Designing a minibinder against acylphosphatase

The target was acylphosphatase from Gammaproteobacteria: MDEKLNSSNKPIIVRRFIVSGKVQGVFFRTSTREQALSRNLSGYAKNLHSGQVEVLAQGDPELIEELFQWLHLGPKLARVDSVIEVGAGCELELEGFKIF

The starting binder was: DDFDLPEEDFEDMMGGIKSKKAYKYYKRKAKRKMRKFMRENGLPSSMTMGEVMAYIDKNPSKAAAELSEFILKISEEARRIRLEEERLERLRQQ

Backbone model:
């Protein structure tokens, strides 16, 4: 592993996902925020005009992976058809997890 | 002290409608249903909507199913209102 870990710094990465299905109006963004906050992840969940939800998560790589797996399920009210990872872009300096 | 449905969470379900009267009406109706569900299940009023949704997902019950059905019904009604508002807006612009 090329990343260095020390007692004061854990690896922080950013990953971005596009979630497709019946994922708007079903508390998907709210549920994603809860899952992210429980893992100390920052970022956001944003409704797209396409009907998809964009999720950007920043934090511990293993915990982002857990969130990614959960996104394939979503809350019971949602029907998730796919989750794809896309380019992350810039790192975010956000506290908490926002909904747009 | 009862559960308060935060604006941000309710916006997940009802965002996009312009009618403040409908928005306020459905927010009150949703809050009442949520409070009843939480009291019946012994859930603290401090839970976030995300925590309540996680609870429903992990604890199936008749009450959880009824709340889920209510939420879907409200979301569908919000969609119908939004579509009607968009239709009327287009007519005004013709």
């Amino acid at each position: 592993m090329d990343e260095k870990l020390n007692s004061s710094n854990k690896p922080i990465i950013v990953r971005r996902f596009i979630v497709s299905g019946k994922v708007q109006g079903v508390f998907f963004r709210t549920s994603t925020r809860e899952q992210a906050l429980s893992r100390n992840l920052s970022g956001y969940a944003k409704n797209l005009h396409s009907g998809q939800v964009e999720v950007l998560a920043q934090g511990d790589p293993e915990l982002i992976e857990e969130l990614f797996q959960w996104l394939h399920l979503g809350p019971k009210l949602a029907r998730v058809d796919s989750v794809i990872e896309v380019g992350a872009g810039c790192e975010l300096e956000l506290e908490g997890f926002k909904i747009f | 002290d009862d559960f308060d449905l935060p604006e941000e969470d309710f916006e997940d379900m009802m965002g996009g409608i312009k009618s403040k009267k409908a928005y306020k009406y459905y927010k009150r109706k949703a809050k009442r249903k949520m409070r009843k569900f939480m009291r019946e299940n012994g859930l603290p009023s401090s839970m976030t909507m995300g925590e309540v949704m996680a609870y429903i997902d992990k604890n199936p019950s008749k009450a959880a199913a009824e709340l889920s059905e209510f939420i879907l019904k409200i979301s569908e009604e919000a969609r119908r209102i939004r579509l009607e508002e968009e239709r009327l807006e287009r007519l005004r612009q013709q």

All structures and changes in binding described here were computed, not measured.

Mutant 1. P6S altered a binder loop residue that had no stable contact with the target. It was predicted to be beneficial and became the baseline. S6 made no stable contact either, but binder D12 gained hydrogen bonds to the backbone of target G25 and V26, while contacts with target T30 and the salt bridge from binder D9 to target R33 were lost. A more flexible loop may have let helix 1 settle differently.

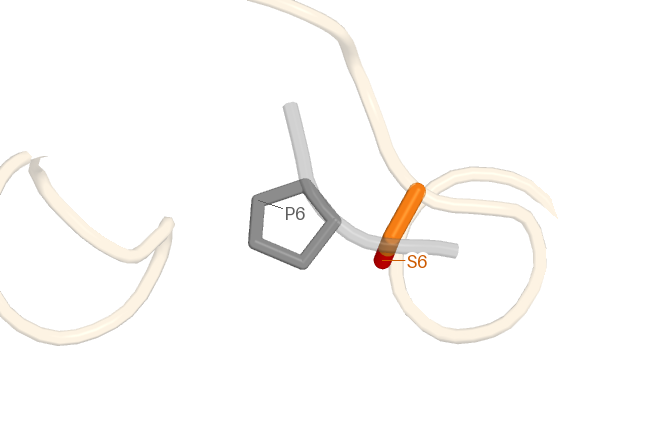
P6S, with no target residue near enough to draw; close-ups show old side chains in gray, new ones in orange and target residues in blue. Throughout, dashed lines are the polar contacts of just the one model drawn; the text follows the consensus of the predictions, so the two can differ.

Mutant 2. D12E lengthened a helix 1 acid that hydrogen-bonded to the backbone of target G25, V26 and F27, lay against F27 and formed a salt bridge with R29. The mutation was expected to help and was kept. E12 retained those partners and also rested against G25, while binder D57 gained contacts with target P75 and K76. The extra reach probably suited this pose while preserving a charge that backbone NH groups attract.

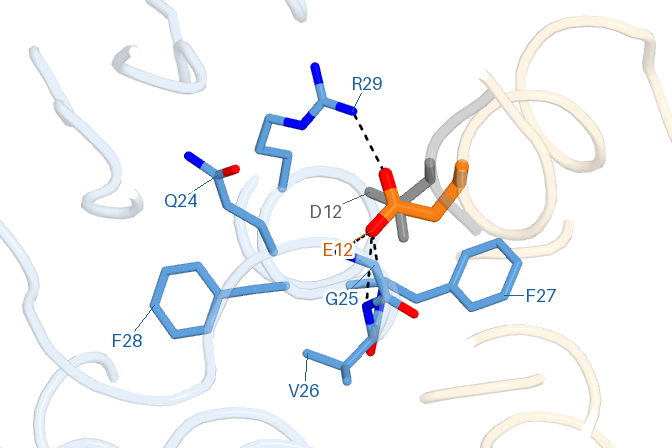
D12E beside target residues Q24 to R29.

Mutant 3. E12Q+M49F+D57E+P60A changed the acid at the target's G25–F27 loop, a methionine against target F27, an aspartate bonded to target K76 and a proline grazing K76. It scored far below the baseline, and no reliable bound structure emerged. Losing the charge at position 12 was one plausible cause among the four changes.

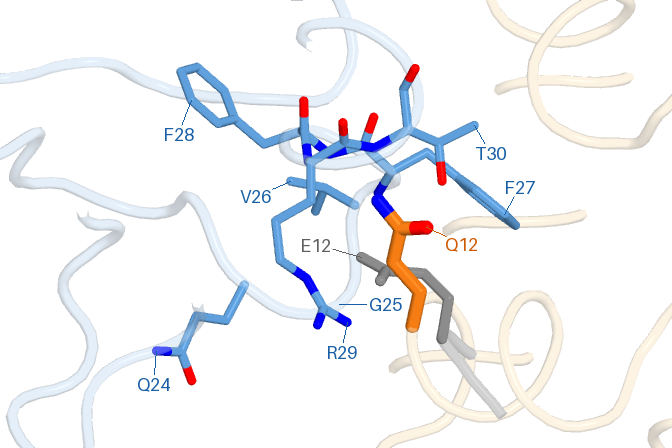
E12Q overlaid on the earlier design's pose, with target Q24 to T30.

Mutant 4. In M13F+E51D+P60G+L72F, binder M13 had touched target F27, E51 had sat near the like-charged target E34, P60 had brushed target K76, and L72 had rested on target L77. The combination was predicted to be strongly deleterious. Its placement was uncertain, though two new rings might have crowded the patch formed by F27 and L77.

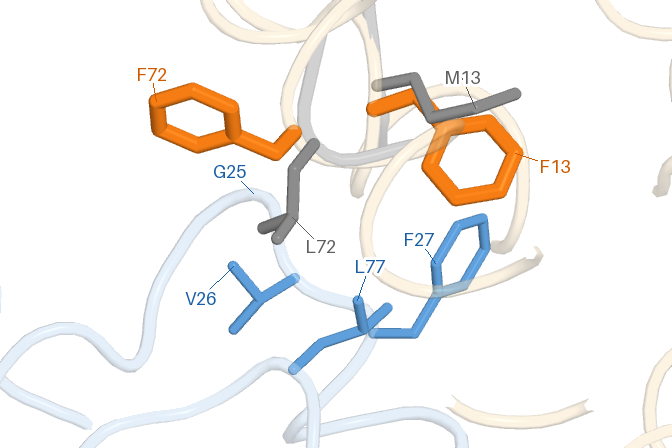
L72F and M13F overlaid on the earlier design's pose, with target G25, V26, F27 and L77.

Mutant 5. D2E+E12D+S68M altered a loop residue without lasting target contact, shortened the acid at the target's G25–F27 loop and enlarged a serine lying against target L77. These mutations were expected to hurt badly, and the binder could not be placed reliably. Aspartate 12 had worked in earlier models, so the other changes probably contributed, perhaps through the bulk of M68.

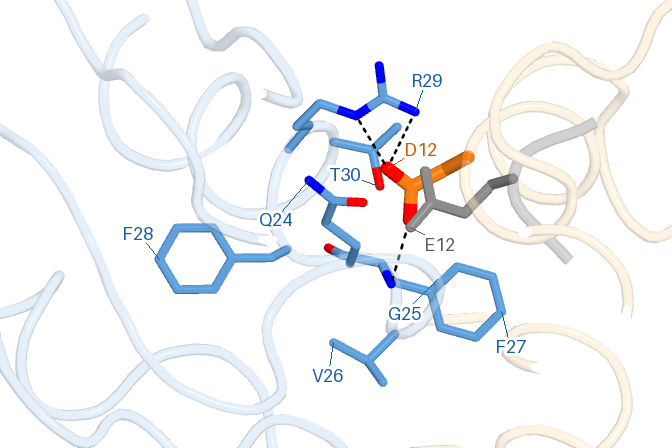
E12D with target Q24 to T30.

Mutant 6. I71Y replaced a helix 4 isoleucine that contacted both target F27 and L77. This mutant scored far below the baseline. Y71 reached F27 but not L77, and hydrogen bonds shifted elsewhere, with binder E12 trading the backbone of target V26 for that of F28. A large ring with a polar tip apparently fitted this hydrophobic spot poorly.

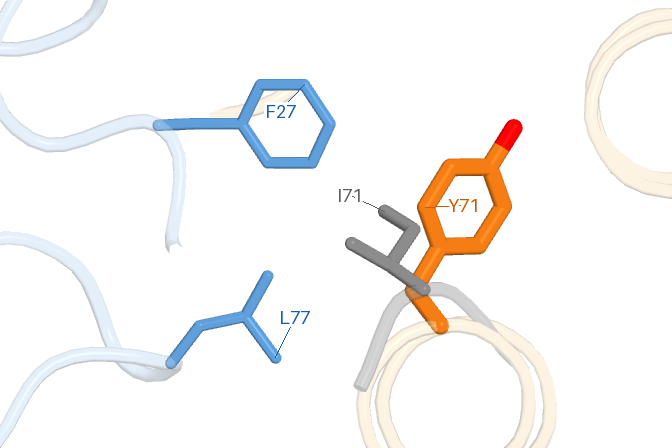
I71Y with target F27 and L77.

Mutant 7. E8R+M53F+P60E changed the binder's salt-bridge partner for target R33, a methionine spanning target F27 and L77, and the proline near target K76. A large loss of binding was predicted, with no dependable model of the complex. R8 could have repelled R33, and the rigid F53 may have fitted less easily than methionine.

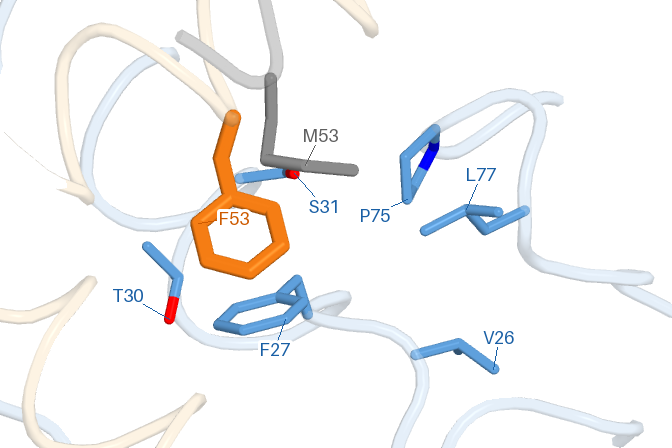
M53F overlaid on the earlier design's pose, with target V26, F27, T30, S31, P75 and L77.

Mutant 8. E12D+M13L+I71L shortened the acid bound to target G25–F27 and R29, and put leucines at two positions touching target F27, the second of which also met L77. It scored above the baseline and replaced it. D12 now hydrogen-bonded to target G25, the backbone of F28, R29 and T30, and the T30 side chain, and kept the R29 salt bridge. L13 stayed against F27, L71 made only light contact, and binder D9 and E8 gained contacts with target T30 and I99, respectively. Aspartate seemed well placed to cap the exposed NH groups at the start of the target helix. Because glutamate had been favored earlier, the preferred length probably depended on the accompanying mutations.

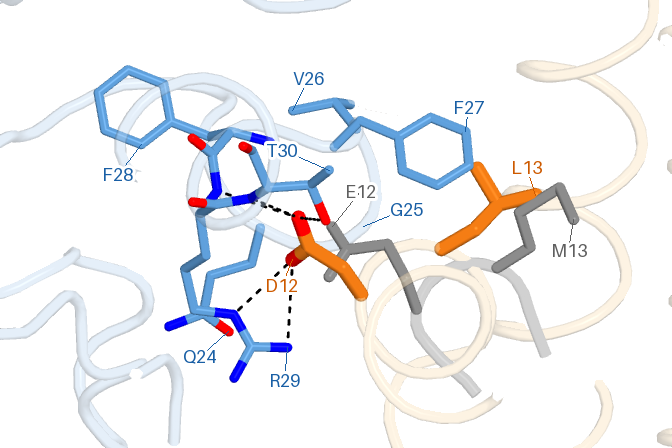
E12D and M13L with target Q24 to T30.

Mutant 9. E11R+E51K+S68P+L72T involved binder E11, grazing target R29; E51, near target E34; S68, skimming target K76 and L77; and L72, against L77. The set was predicted to be strongly deleterious. K51 formed a salt bridge with E34 and P68 met K76 and L77, but R11 found no stable partner and T72 only brushed target K22 and L77. Binder D9 lost its bridge to target R33. Proline may have distorted helix 4, while threonine offered less hydrophobic surface.

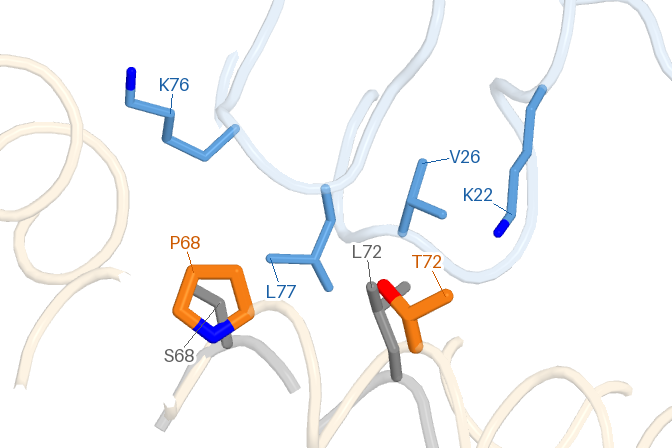
S68P and L72T with target K22, V26, K76 and L77.

Mutant 10. E8M+M53F+L72F removed the acid contacting target R33 and I99 and placed rings where binder M53 met target F27 and L77 and binder L72 met L77. It fell far below the baseline in score and yielded no trustworthy pose. A lost salt bridge and a crowded hydrophobic patch were both possible explanations.

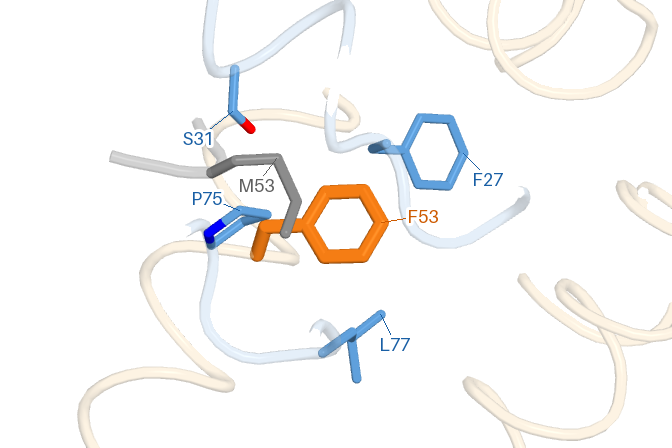
M53F with target F27, S31, P75 and L77.

Mutant 11. D9R+E51Q+L72M changed an aspartate bonded to target T30 and R33, the glutamate near target E34 and the leucine on target L77. Together they were expected to hurt greatly, and the binding arrangement was unresolved. A positive charge facing R33 seemed the likeliest problem, although it was not tested alone.

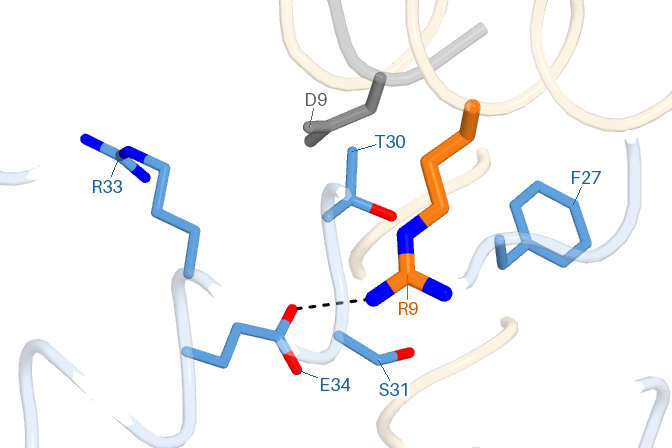
D9R with target F27, T30, S31, R33 and E34.

Mutant 12. L13I+E51Y+E76R altered the binder leucine against target F27, the acid near target E34 and an acid just reaching target K22. The mutant scored far below the baseline. I13 still met F27, Y51 lay against E34, R76 had no lasting contact, and binder D12 lost its bond to the target F28 backbone. These modest shifts did not clearly explain so large a drop.

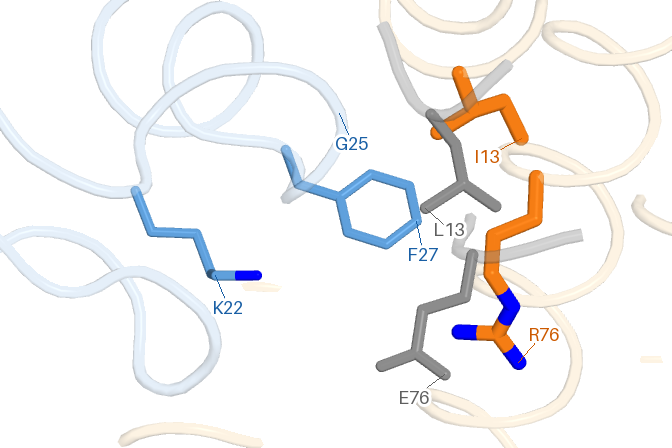
L13I and E76R with target K22, G25 and F27.

Mutant 13. In A54K+L71R+L72F, binder A54 had lightly touched target Q35, L71 had grazed target F27 and L77, and L72 had leaned on L77. The prediction was strongly deleterious, with no credible pose. Arginine brought a charge to a hydrophobic patch, which was probably costly, and F72 may have added crowding.

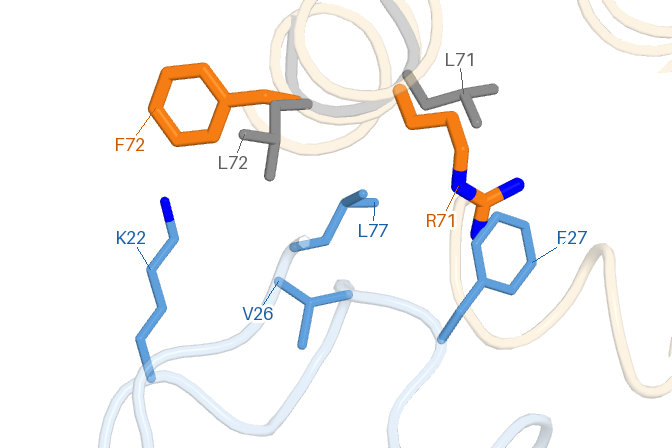
L72F and L71R overlaid on the earlier design's pose, with target K22, V26, F27 and L77.

Mutant 14. D12H+M49F+M53H+L72Y replaced the aspartate capping the target helix at F28–T30 and the binder residues covering target F27 and T30 (M49), F27 and L77 (M53), and L77 (L72). This was expected to hurt severely, and no convincing complex was found. Histidine probably could not reproduce the acid's bonds, and three more rings may have disrupted the hydrophobic fit.

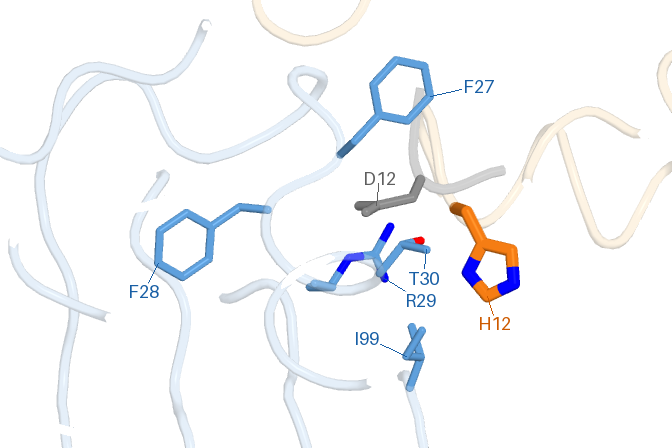
D12H with target F27, F28, R29, T30 and I99.

Mutant 15. D9P+A54R+D57E+E76I changed binder residues that bonded to target T30 and R33, grazed Q35, contacted P75 and K76, and brushed K22, respectively. The score dropped far below the baseline, and the pose was indeterminate. Proline removed the acid facing R33 and might also have disturbed helix 1.

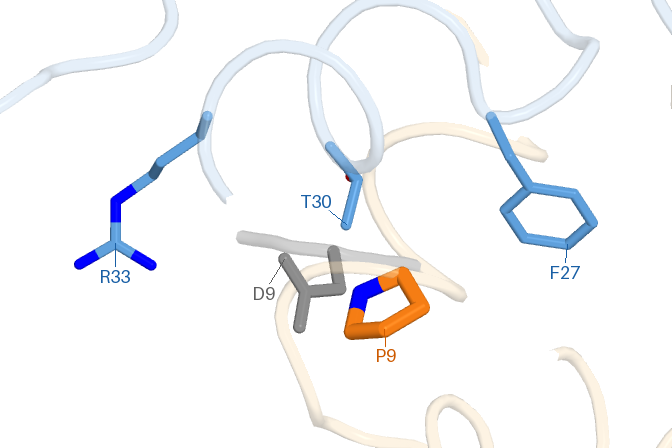
D9P with target F27, T30 and R33.

Mutant 16. S75A removed a helix 4 hydroxyl that hydrogen-bonded to the backbone of target G25. It was predicted to be deleterious. A75 only skimmed G25, although binder L71 gained contact with target F27. As the sole mutation, it suggested that this hydrogen bond was worth keeping.

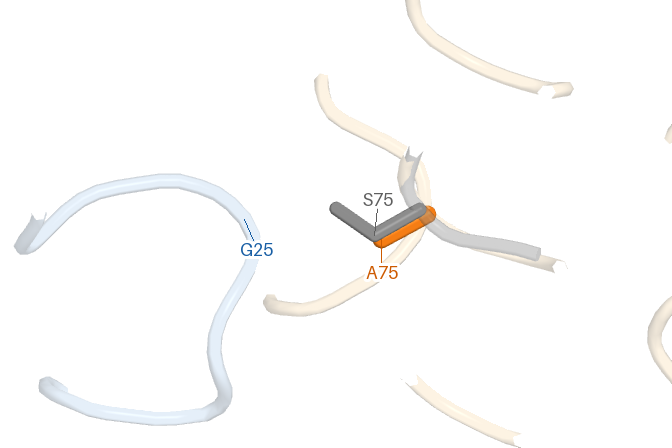
S75A with target G25.

Mutant 17. M49H+I56D+L72D+S75Q altered the binder methionine on target F27 and T30, an isoleucine grazing target K76, the leucine on target L77 and the serine bonded to target G25. It scored far below the baseline and had no reliable placement. Polar and charged groups were probably poor substitutes for the hydrophobic cover over F27 and L77.

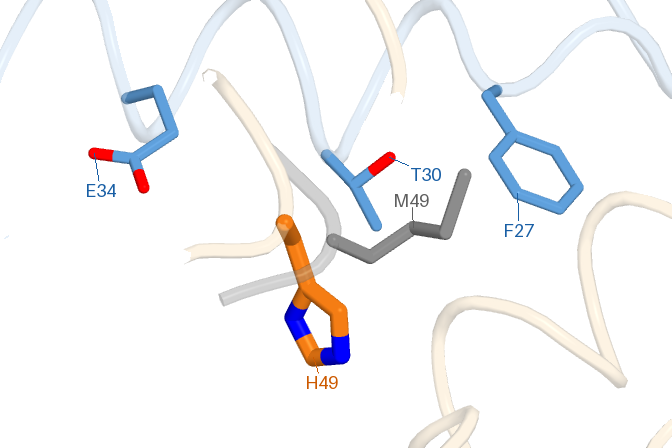
M49H with target F27, T30 and E34.

Mutant 18. E8D+Y23R+Y26L+M38L shortened the acid contacting target R33 and I99 and changed three binder helix 2 residues that had no stable target contacts. The combination was expected to help and became the baseline. D8 kept both partners, and helix 2's new residues also stayed off the target. Binder L71 sat more firmly against target F27 and L77, while binder D9 lost some contact with target T30. The benefit may have come through the binder's own fold, but no single mutation could be credited.

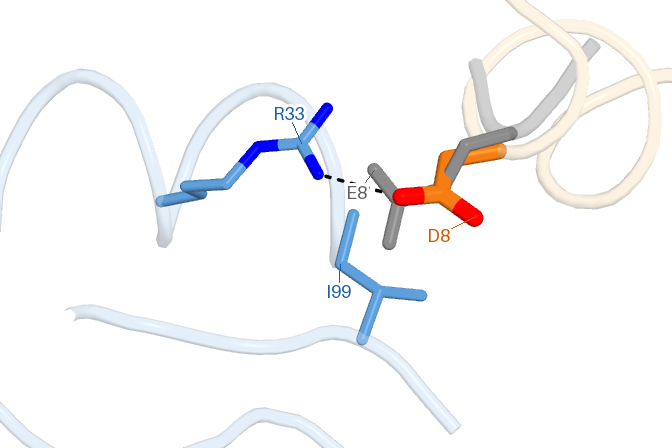
E8D with target R33 and I99.

Mutant 19. D9L+G50K+E51K+D57Q changed binder D9, bonded to target T30 and R33; G50, grazing T30 and E34; E51, near E34; and D57, contacting target P75 and the K76 backbone. It was predicted to be highly deleterious, and no dependable pose emerged. Leucine could not replace D9's polar bonds, and lysine may not have fitted where glycine had been.

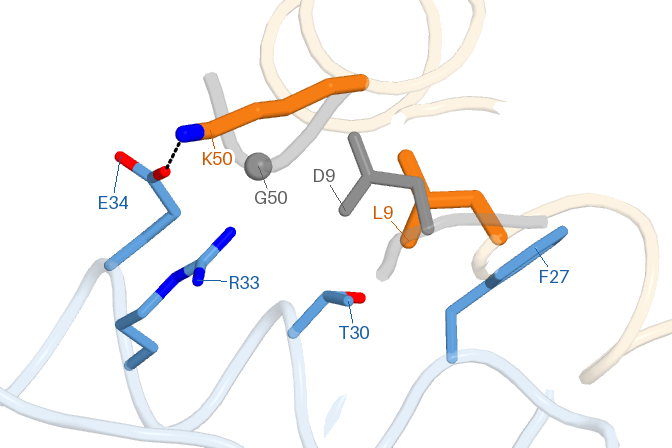
D9L and G50K with target F27, T30, R33 and E34.

Mutant 18 was the best design overall. It carried P6S+E8D+M13L+Y23R+Y26L+M38L+I71L relative to the start, was predicted to bind far better, and had a confidently modelled interface.

Its sequence was: DDFDLSEDDFEDLMGGIKSKKARKYLKRKAKRKMRKFLRENGLPSSMTMGEVMAYIDKNPSKAAAELSEFLLKISEEARRIRLEEERLERLRQQ

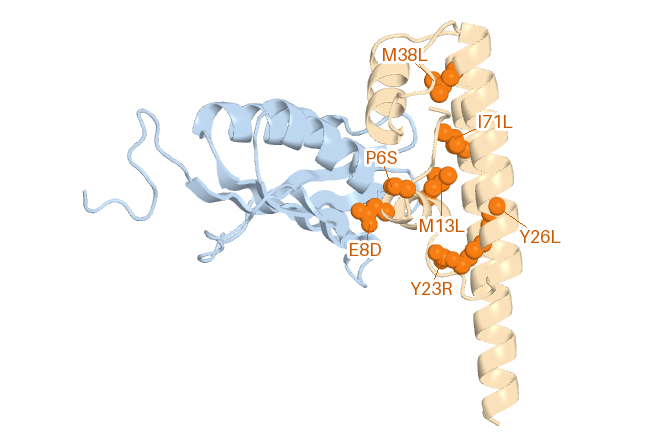
The final complex, with the target in pale blue, the binder in pale orange and side chains that differ from the start as orange spheres.

The predictions favored an acid at binder position 12, bonding to the target backbone around F27–T30 and pairing with R29. Aspartate and glutamate each served, depending on their surroundings. Acids at binder positions 8 and 9 faced target R33, and every mutant that removed one of these three charges scored far lower, though always alongside other changes.

Around target F27 and L77, the models favored nonaromatic hydrophobic side chains: binder L13, M49, M53, L71 and L72. At the edges they favored binder S75, bonded to the target G25 backbone, and retained D57, bonded to the target K76 backbone. Binder E51 remained near target E34 despite their like charges, and no mutant that replaced it improved the score.

The predictions argued against rings or charges in the hydrophobic patch, positive residues opposite target R33, prolines in the contacting helices and removal of the S75 hydroxyl. Only the penalties for I71Y and S75A were isolated, so the other warnings remained inferences from combined mutations.